# Mutating an antibody Fv against a YolD-like protein

A phenylalanine on one of the target's helices marked the site, lying among leucines, isoleucines and a cysteine, with polar and charged side chains nearby. The target was a YolD-like family protein from Virgibacillus, and the binder was an antibody Fv. Nothing was measured in a laboratory: structures and binding outcomes alike were computed.

The target sequence: MQDRGTIKWTASTMMMPEQTAMLKKYFAETEHKEKPILDEQQLADINMKLQCALHNDLTVKVKHFKNHDYYHVKGKLKMINSKRCTLQLNDADHTEIAFENLLDVTVL

The starting Fv: VH: QVQLVQSGAEVKKPGASVKVSCETSGYSYIFFLISWVRQAPGHGLEWMGWIFLYDGATNYAQKLQGRVTMTTDTSTSTAYMELRSLRSDDTAVYYCARSISNRTPLDYWGQGTLVTVSS VL: DIQMTQSPSSVSASVGDRVTITCRASQGISNKLAWFQHKPGKAPKLLIYAASNLRSGVPSRFSGSGSGTDFTLTISSLQPEDFATYYCQQSYSYPWTFGQGTRLEIK

Backbone model:
């Protein structure tokens, strides 16, 4: 936070294209989210919810990391593809989420 | 608590096969897989492959393709590694280790199983 | 296959010394790098994962850094129990591969 205001202030007066590109890159990078490291309890919780949803054919909301940001997708589970290490959903887009990008699961 | 307990040491002749077991506790998670890693005397660690305990899916190191088979018994929470057509350079300590496919490789290890291949 | 090259191959150091071990990947592996400690007669022990994340229960004198191709394990103040061989390992692509190891000997 502290230096963002200073950079905005200095960028407002006489900007060359190169200076504008540097400021756009700076602001984009400050909006990037880090991929959180899940602890074992979080992984156990996700595992339990996914197994429950598969067994009972329930709809889930899955939070996942993609392109420096967090996204959600809803759907029933199509399959757990162990060979590809992915979760596949029966949503409109047939979303496939790598295990490493799973952040949370909510059973609906 | 996660524990991996391996079967005991084995002595084999060239051309034979060996099957090492790895019983796990506190598992049944979709993300958990068992890797097998070996270390020959005087050498470093070599990854051999992994298997998911959930569904038995495998991924073998290409060097060992055709000689290794990894299997599971989900009722006993046990992974197995079979290495066939043994050679003297297969003499090694064989480890099983848990990997979490979306986070941490090899975070808990079995105690190791010495396999000696000699004529 | 991605080759992992460790440096040095061995190091002798005294208790209290700062020790640095490096690991270089033959191609970029992002942060998919782990460090292991291996003592004779025992199973390897995970110290660091995702290049810089200290595993729970590992003393804070251990730290990891780097991304892409160049990685470092640092022990800030060497203790007698740190005598071991250290391995880096990549999990970016199959086959997963280890460095050749660095043997740390305490004088």
């Amino acid at each position: 936070m502290q230096d963002r205001g200073t950079i905005k202030w200095t960028a407002s007066t006489m900007m060359m294209p190169e200076q504008t590109a540097m400021l756009k890159k700076y602001f984009a990078e400050t909006e990037h989210k880090e991929k959180p490291i899940l602890d074992e309890q979080q992984l156990a919780d996700i595992n339990m919810k996914l197994q429950c949803a598969l067994h009972n054919d329930l709809t889930v909301k899955v939070k996942h990391f993609k392109n420096h940001d967090y996204y959600h997708v809803k759907g029933k589970l199509k399959m757990i593809n162990s060979k590809r290490c992915t979760l596949q959903l029966n949503d409109a887009d047939h979303t496939e989420i790598a295990f490493e990008n799973l952040l949370d699961v909510t059973v609906l | 608590q996660v524990q991996l307990v391996q079967s005991g040491a084995e002595v084999k002749k060239p051309g034979a096969s060996v099957k090492v077991s790895c019983e796990t506790s506190g598992y049944s998670y979709i993300f958990f897989l068992i890797s097998w890693v070996r270390q020959a005397p005087g050498h470093g660690l070599e990854w051999m492959g992994w298997i998911f305990l959930y569904d038995g899916a495998t991924n073998y190191a290409q060097k060992l393709q055709g000689r290794v088979t990894m299997t599971t018994d989900t009722s006993t929470s046990t992974a197995y590694m079979e290495l066939r057509s043994l050679r003297s350079d297969d003499t090694a300590v064989y480890y099983c280790a848990r990997s979490i496919s979306n986070r941490t490789p090899l975070d808990y290890w079995g105690q190791g199983t010495l396999v000696t291949v000699s004529s | 296959d991605i080759q992992m090259t460790q440096s040095p191959s061995s190091v002798s150091a005294s208790v209290g010394d700062r020790v640095t071990i490096t690991c270089r990947a033959s191609q970029g592996i992002s942060n998919k790098l782990a460090w292991f400690q291996h003592k004779p007669g025992k199973a390897p022990k995970l110290l660091i994962y995702a290049a810089s994340n200290l595993r729970s229960g590992v003393p804070s004198r251990f730290s990891g850094s780097g991304s892409g191709t160049d990685f470092t394990l640092t022990i800030s103040s060497l203790q007698p129990e740190d005598f071991a061989t250290y391995y880096c390992q990549q999990s970016y692509s199959y086959p997963w591969t280890f460095g050749q190891g660095t043997r740390l000997e305490i004088k």

Numbering ran sequentially along each chain. That phenylalanine, target Phe99, initially met all three heavy-chain loops, through Phe31 in CDR-H1, Phe52 in CDR-H2 and Asn102 in CDR-H3. Each trial mutated the best design so far, the incumbent, and was compared with it.

Trial 1. With heavy-chain Tyr54Val + light-chain Asn53Asp, predicted affinity sank far below the incumbent's. The tyrosine had rested against target Ile80, while the asparagine grazed target Ile37. Valine may have been too short to cover Ile80, and aspartate brought a charge near a hydrocarbon side chain. The variant had no reliable pose, however, and neither mutation could be blamed alone.

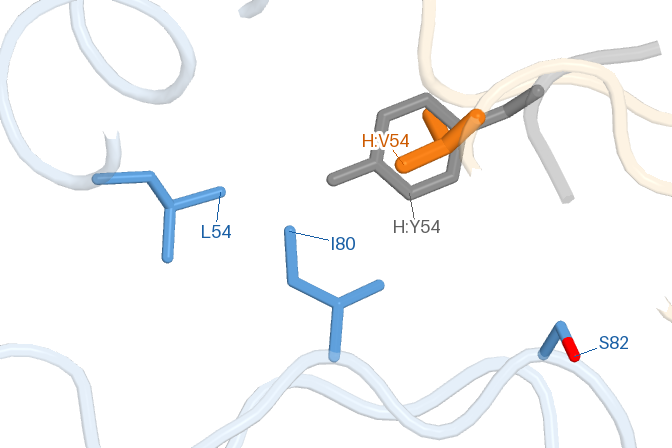
Heavy-chain Tyr54Val, old side chain in gray and new in orange, beside target Leu54, Ile80 and Ser82 in blue. These views use one predicted model apiece and draw its polar contacts as dashes; only those that persist from model to model count as bonds in the text.

Trial 2. Heavy-chain Asn102Val was worth a look, because it severely impaired modelled binding. The asparagine had hydrogen-bonded to the backbone of target Phe99 and lain against both Phe99 and Glu100. Valine's branched, nonpolar side chain offered no such bond. Either that loss or its shape could have mattered, but its placement was too uncertain to tell.

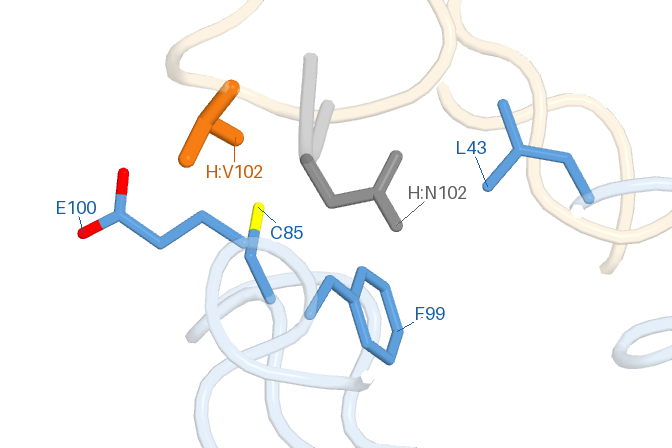
Heavy-chain Asn102Val, laid onto the earlier design's pose, with target Cys85, Phe99 and Glu100.

Trial 3. The heavy-chain Tyr29Trp + Ala57Phe variant seemed, by prediction, to bind less strongly than the incumbent. Tyr29 had lain along a target helix at Ala44 and Asn47, and Ala57 had just reached the target loop at Ser82 and Lys83. Both replacements added aromatic bulk, so crowding at either place was plausible, though no dependable pose emerged to show it.

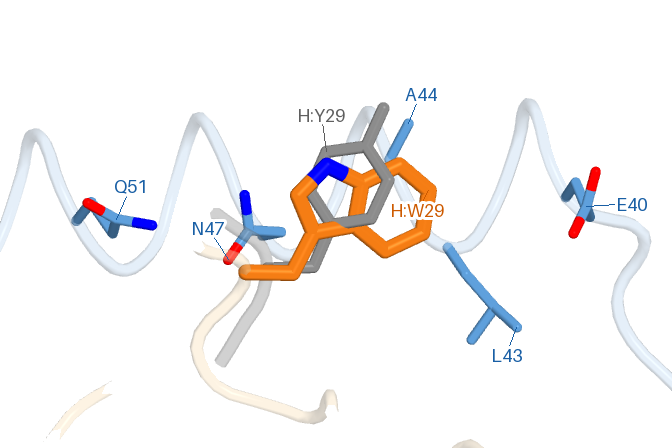
Heavy-chain Tyr29Trp near target Ala44, Asn47 and Gln51.

Trial 4. The heavy-chain Phe32Trp variant's computed affinity fell below the incumbent's. Phe32 had only brushed target Glu40, and the variant could not be placed with confidence, so contacts did not explain the loss. Perhaps the larger ring disturbed CDR-H1 itself.

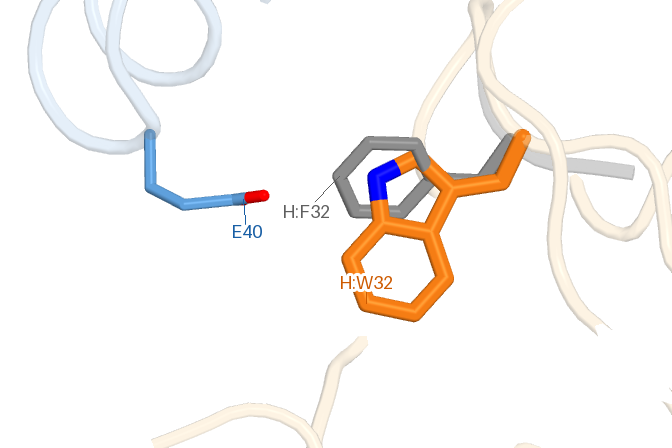
Heavy-chain Phe32Trp with target Glu40.

Trial 5. Heavy-chain Phe52Tyr deserved a look, because it weakened predicted binding. The phenylalanine had covered target Ser82, Cys85 and Phe99. Tyrosine added only a hydroxyl, which may have lacked room or a hydrogen-bond partner on this largely nonpolar patch. The new contacts remained uncertain.

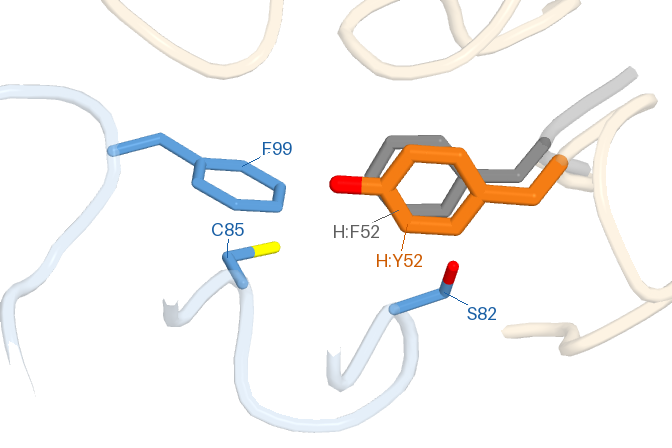
Heavy-chain Phe52Tyr with target Ser82, Cys85 and Phe99.

Trial 6. The heavy-chain Tyr54His + light-chain Lys32Tyr variant appeared, as modelled, to bind far less strongly than the incumbent. Histidine put a smaller, more polar ring where tyrosine had met target Ile80, and replacing the lysine removed the charge behind a salt bridge to target Glu100. Either could have been costly, and there was no trustworthy pose to inspect.

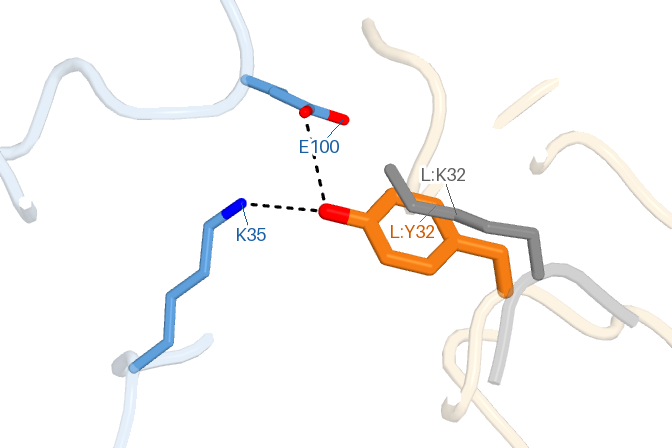
Light-chain Lys32Tyr with target Lys35 and Glu100.

Trial 7. With heavy-chain Phe52Gln, expected affinity dropped below the incumbent's. A flexible amide replaced the ring that had faced target Cys85 and Phe99, and the pose became unreliable. Taken with the tyrosine result, this suggested that the patch preferred a plain nonpolar ring.

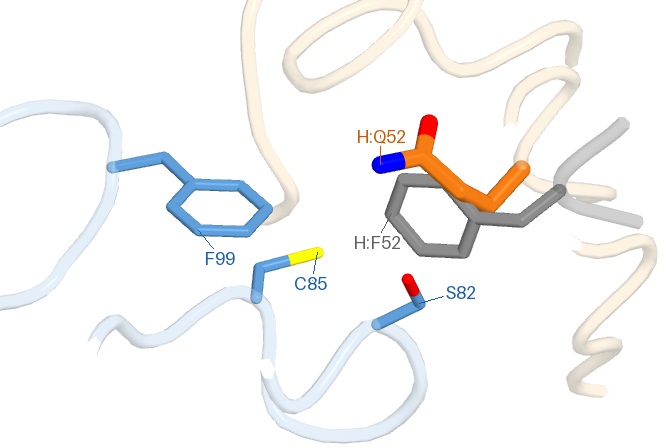
Heavy-chain Phe52Gln with target Ser82, Cys85 and Phe99.

Trial 8. Heavy-chain Phe31Ile + Tyr108His merited attention, because it greatly impaired computed binding. Phe31 had nestled among target Leu43, Ile46, Asn47, Phe99 and Leu102, whereas Tyr108 scarcely reached target Glu40. Isoleucine, hydrophobic but smaller than the ring it replaced, was the likelier culprit, although a paired change without a firm pose could not prove that.

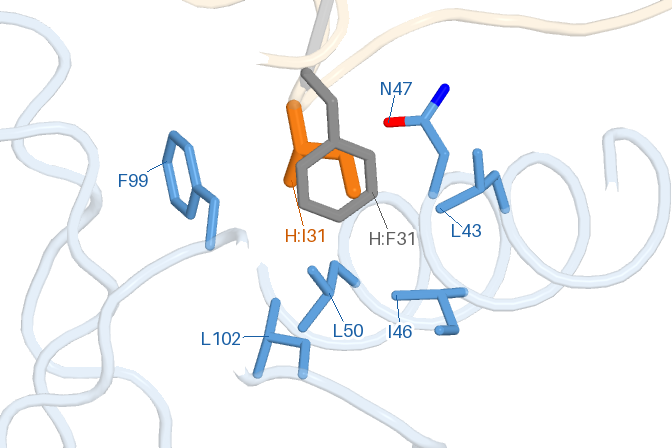
Heavy-chain Phe31Ile among target Leu43, Ile46, Asn47, Phe99 and Leu102.

Trial 9. The heavy-chain Phe31Tyr + Tyr54Phe variant seemed, by prediction, to bind much more weakly than the incumbent. One hydroxyl was added among the hydrophobic residues around target Phe99, and another was removed beside target Ile80. Burying the new hydroxyl might have been the problem, but no convincing pose resulted. The starting design remained the incumbent.

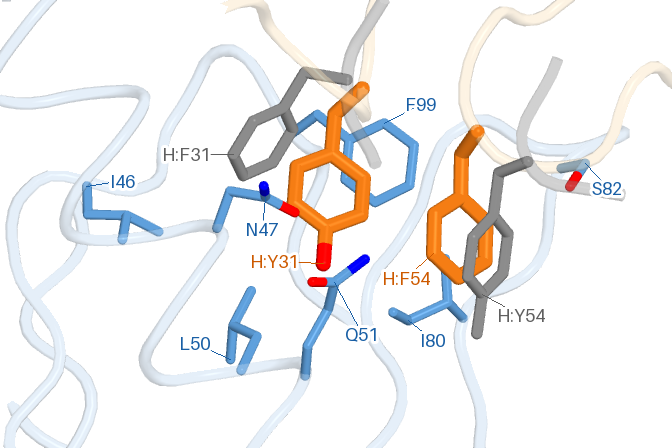
Heavy-chain Phe31Tyr + Tyr54Phe with target Asn47, Leu50, Ile80 and Phe99.

Trial 10. With heavy-chain Ala57Val + Asp107Tyr, predicted affinity rose above the incumbent's. Valine settled against target Ser82 and Lys83, which alanine had hardly reached. Asp107 had held a negative charge close to target Glu40, and tyrosine packed against that glutamate instead. Better filling and relief of repulsion could each have helped. The pose also shifted: heavy-chain Phe31, Tyr54 and Arg103 gained contact with target Leu50, Leu54 and Glu100, respectively. In exchange, heavy-chain Ile30 left target Ile80, Thr58 lost its backbone hydrogen bond to target Lys83, and Arg98 lost its salt bridge to target Glu40. Both mutations were carried forward.

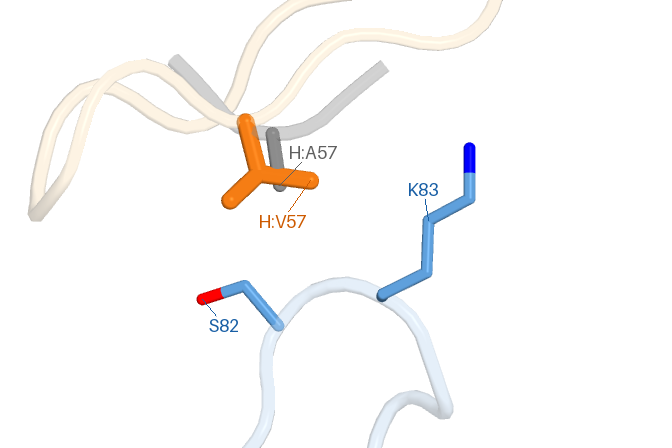
Heavy-chain Ala57Val with target Ser82 and Lys83.

Trial 11. Heavy-chain Ser101Ile was worth a look, because it improved modelled binding. Serine had touched target Phe99, and isoleucine reached Leu43, Ile46 and Asn47 as well, probably burying hydrophobic surface that the small polar residue could not. Next door, heavy-chain Ile100 gained contact with target Glu40 and a backbone hydrogen bond to target Asn47. Heavy-chain Asn102 traded target Cys85 for Glu100, while heavy-chain Arg103 lost its packing and salt bridge with that glutamate. This variant became the incumbent.

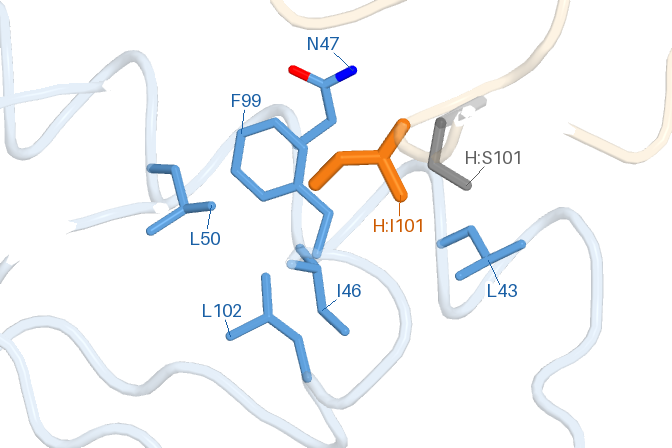
Heavy-chain Ser101Ile among target Leu43, Ile46, Asn47 and Phe99.

Trial 12. The heavy-chain Tyr29Phe + Ile101Ser variant appeared, as computed, to bind less strongly than the incumbent. Serine retreated to target Phe99 alone, and heavy-chain Ile100 lost its new contacts. The ring at position 29 moved from target Asn47 and Met48 to Gln51. The previous trial pointed to the reversion as a cause, leaving the effect of Tyr29Phe unresolved.

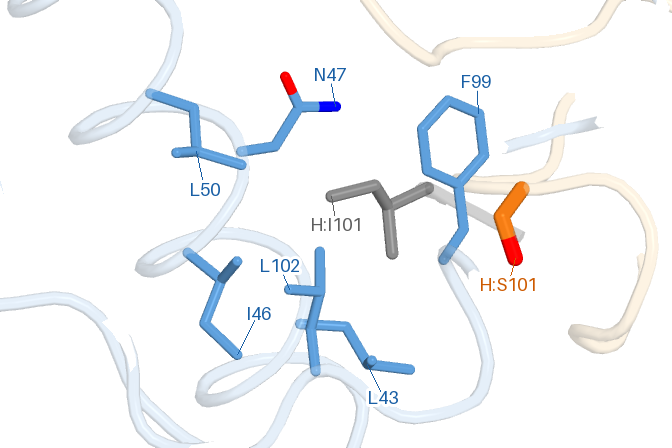
Heavy-chain Ile101Ser among target Leu43, Ile46, Asn47 and Phe99.

Trial 13. With heavy-chain Phe31Tyr + Asp55Leu, expected affinity sank far below the incumbent's. By now Phe31 lay against target Asn47, Leu50, Gln51, Leu54 and Ile80, with its backbone hydrogen-bonded to Asn47. Tyrosine again added polarity in largely hydrophobic surroundings, and leucine could not keep the aspartate's hydrogen bond to target Ser82. The pose was uncertain, and the two effects could not be separated.

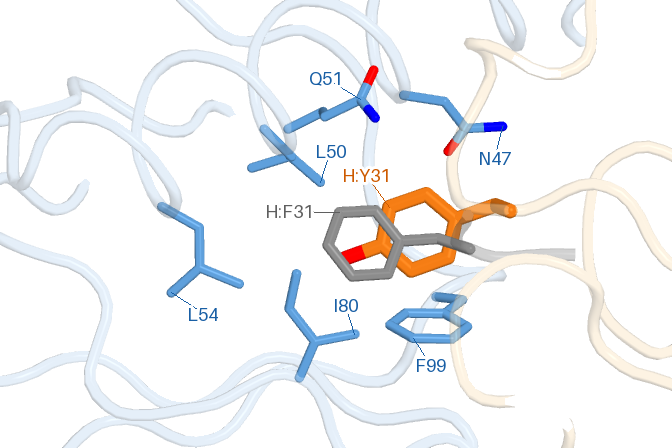
Heavy-chain Phe31Tyr with target Asn47, Leu50, Gln51, Leu54 and Ile80.

Trial 14. Heavy-chain Arg103His + Tyr107Arg deserved a look, because it sharply weakened predicted binding. Arg103 had touched target Cys85 and hydrogen-bonded to the backbone of target Lys83, a reach that histidine may have lacked. Tyr107 had leaned on target Glu40. An arginine there might have offered charge attraction, yet the pair yielded no credible pose.

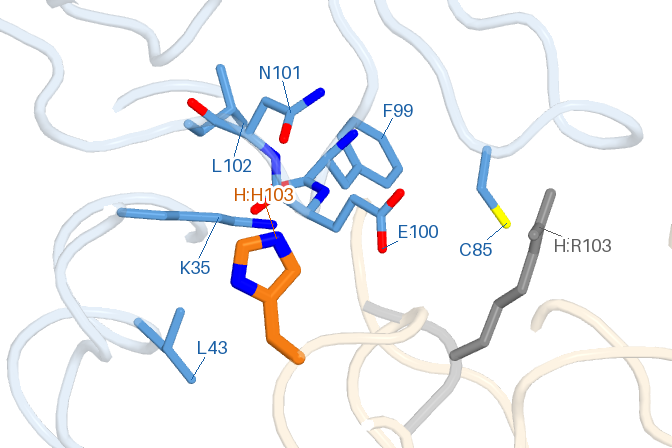
Heavy-chain Arg103His, laid onto the earlier design's pose, with target Cys85, Phe99 and Glu100.

Trial 15. The light-chain Asn53Phe variant seemed, as modelled, to bind about as strongly as the incumbent. Both side chains rested on target Ile37, and the larger ring found no new partner, which may explain the indifference. The asparagine stayed.

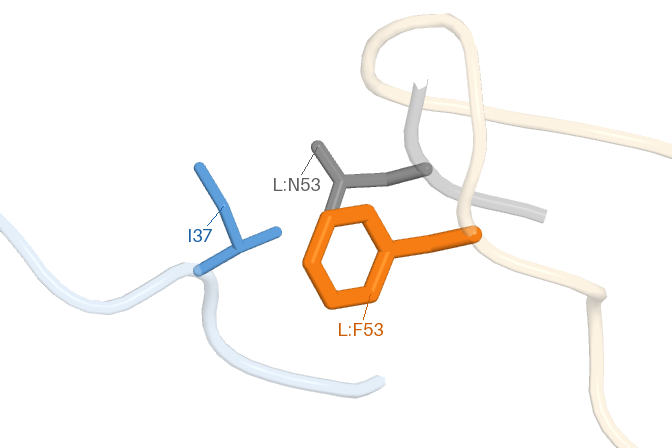
Light-chain Asn53Phe with target Ile37.

Trial 16. With heavy-chain Asn102Pro + light-chain Ala50Trp, computed affinity climbed above the incumbent's. The asparagine had lain against target Phe99 and Glu100, and proline sat against Cys85 and Phe99. Unlike valine earlier, proline replaced an asparagine that had already lost its hydrogen bond, and its ring may have steadied the loop. The light-chain change merely exchanged a glancing contact with target Ile37 for one with Lys35. Elsewhere, heavy-chain Leu33 and the heavy chain's own Trp50 reached target Cys85, and heavy-chain Tyr29 regained target Ala44. Neither mutation could take sole credit, and both were kept.

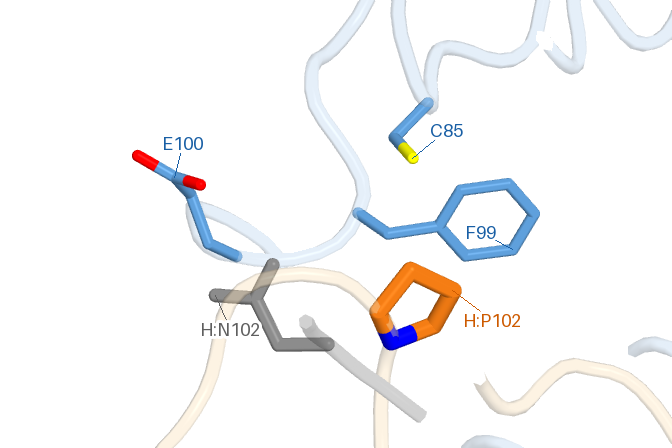
Heavy-chain Asn102Pro with target Cys85, Phe99 and Glu100.

That variant was the best overall, carrying heavy-chain Ala57Val + Ser101Ile + Asn102Pro + Asp107Tyr and light-chain Ala50Trp. It was predicted to bind far better than the starting design, with a confidently modelled interface.

The final Fv: VH: QVQLVQSGAEVKKPGASVKVSCETSGYSYIFFLISWVRQAPGHGLEWMGWIFLYDGVTNYAQKLQGRVTMTTDTSTSTAYMELRSLRSDDTAVYYCARSIIPRTPLYYWGQGTLVTVSS VL: DIQMTQSPSSVSASVGDRVTITCRASQGISNKLAWFQHKPGKAPKLLIYWASNLRSGVPSRFSGSGSGTDFTLTISSLQPEDFATYYCQQSYSYPWTFGQGTRLEIK

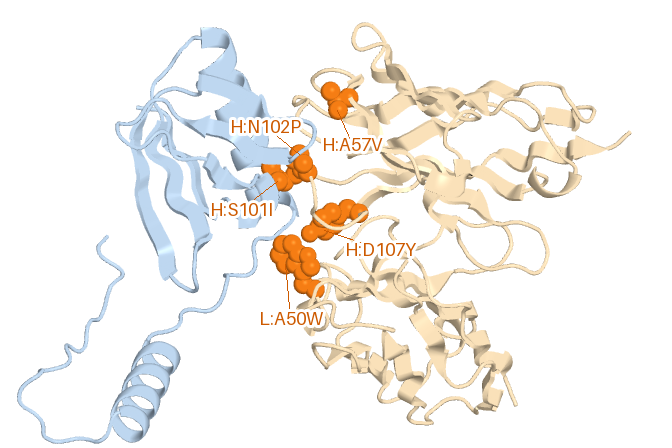
The whole final complex, with the target in pale blue, the binder in pale orange and side chains that differ from the start as orange spheres.

So what did this target want? The predictions favored nonpolar coverage of target Phe99 and its neighbours, supplied by heavy-chain Phe31, Phe52 and Ile101. That isoleucine was the only gain traced to a single mutation. On evidence from paired changes, they also favored compact valine and proline at heavy-chain positions 57 and 102, and a neutral aromatic at 107, facing target Glu40. Around this core, the best design kept heavy-chain Tyr54 on target Ile80, hydrogen bonds from the CDR-H1 backbone to target Asn47 and Gln51, heavy-chain Asp55 bonded to target Ser82, and light-chain Lys32 paired with target Glu100.

The predictions disfavored polar groups at heavy-chain position 52, tryptophan at 32, and valine at 102 while the asparagine there still made its hydrogen bond. Less directly, they argued against replacing heavy-chain Phe31 or Tyr54, and against leaving an acidic side chain beside target Glu40.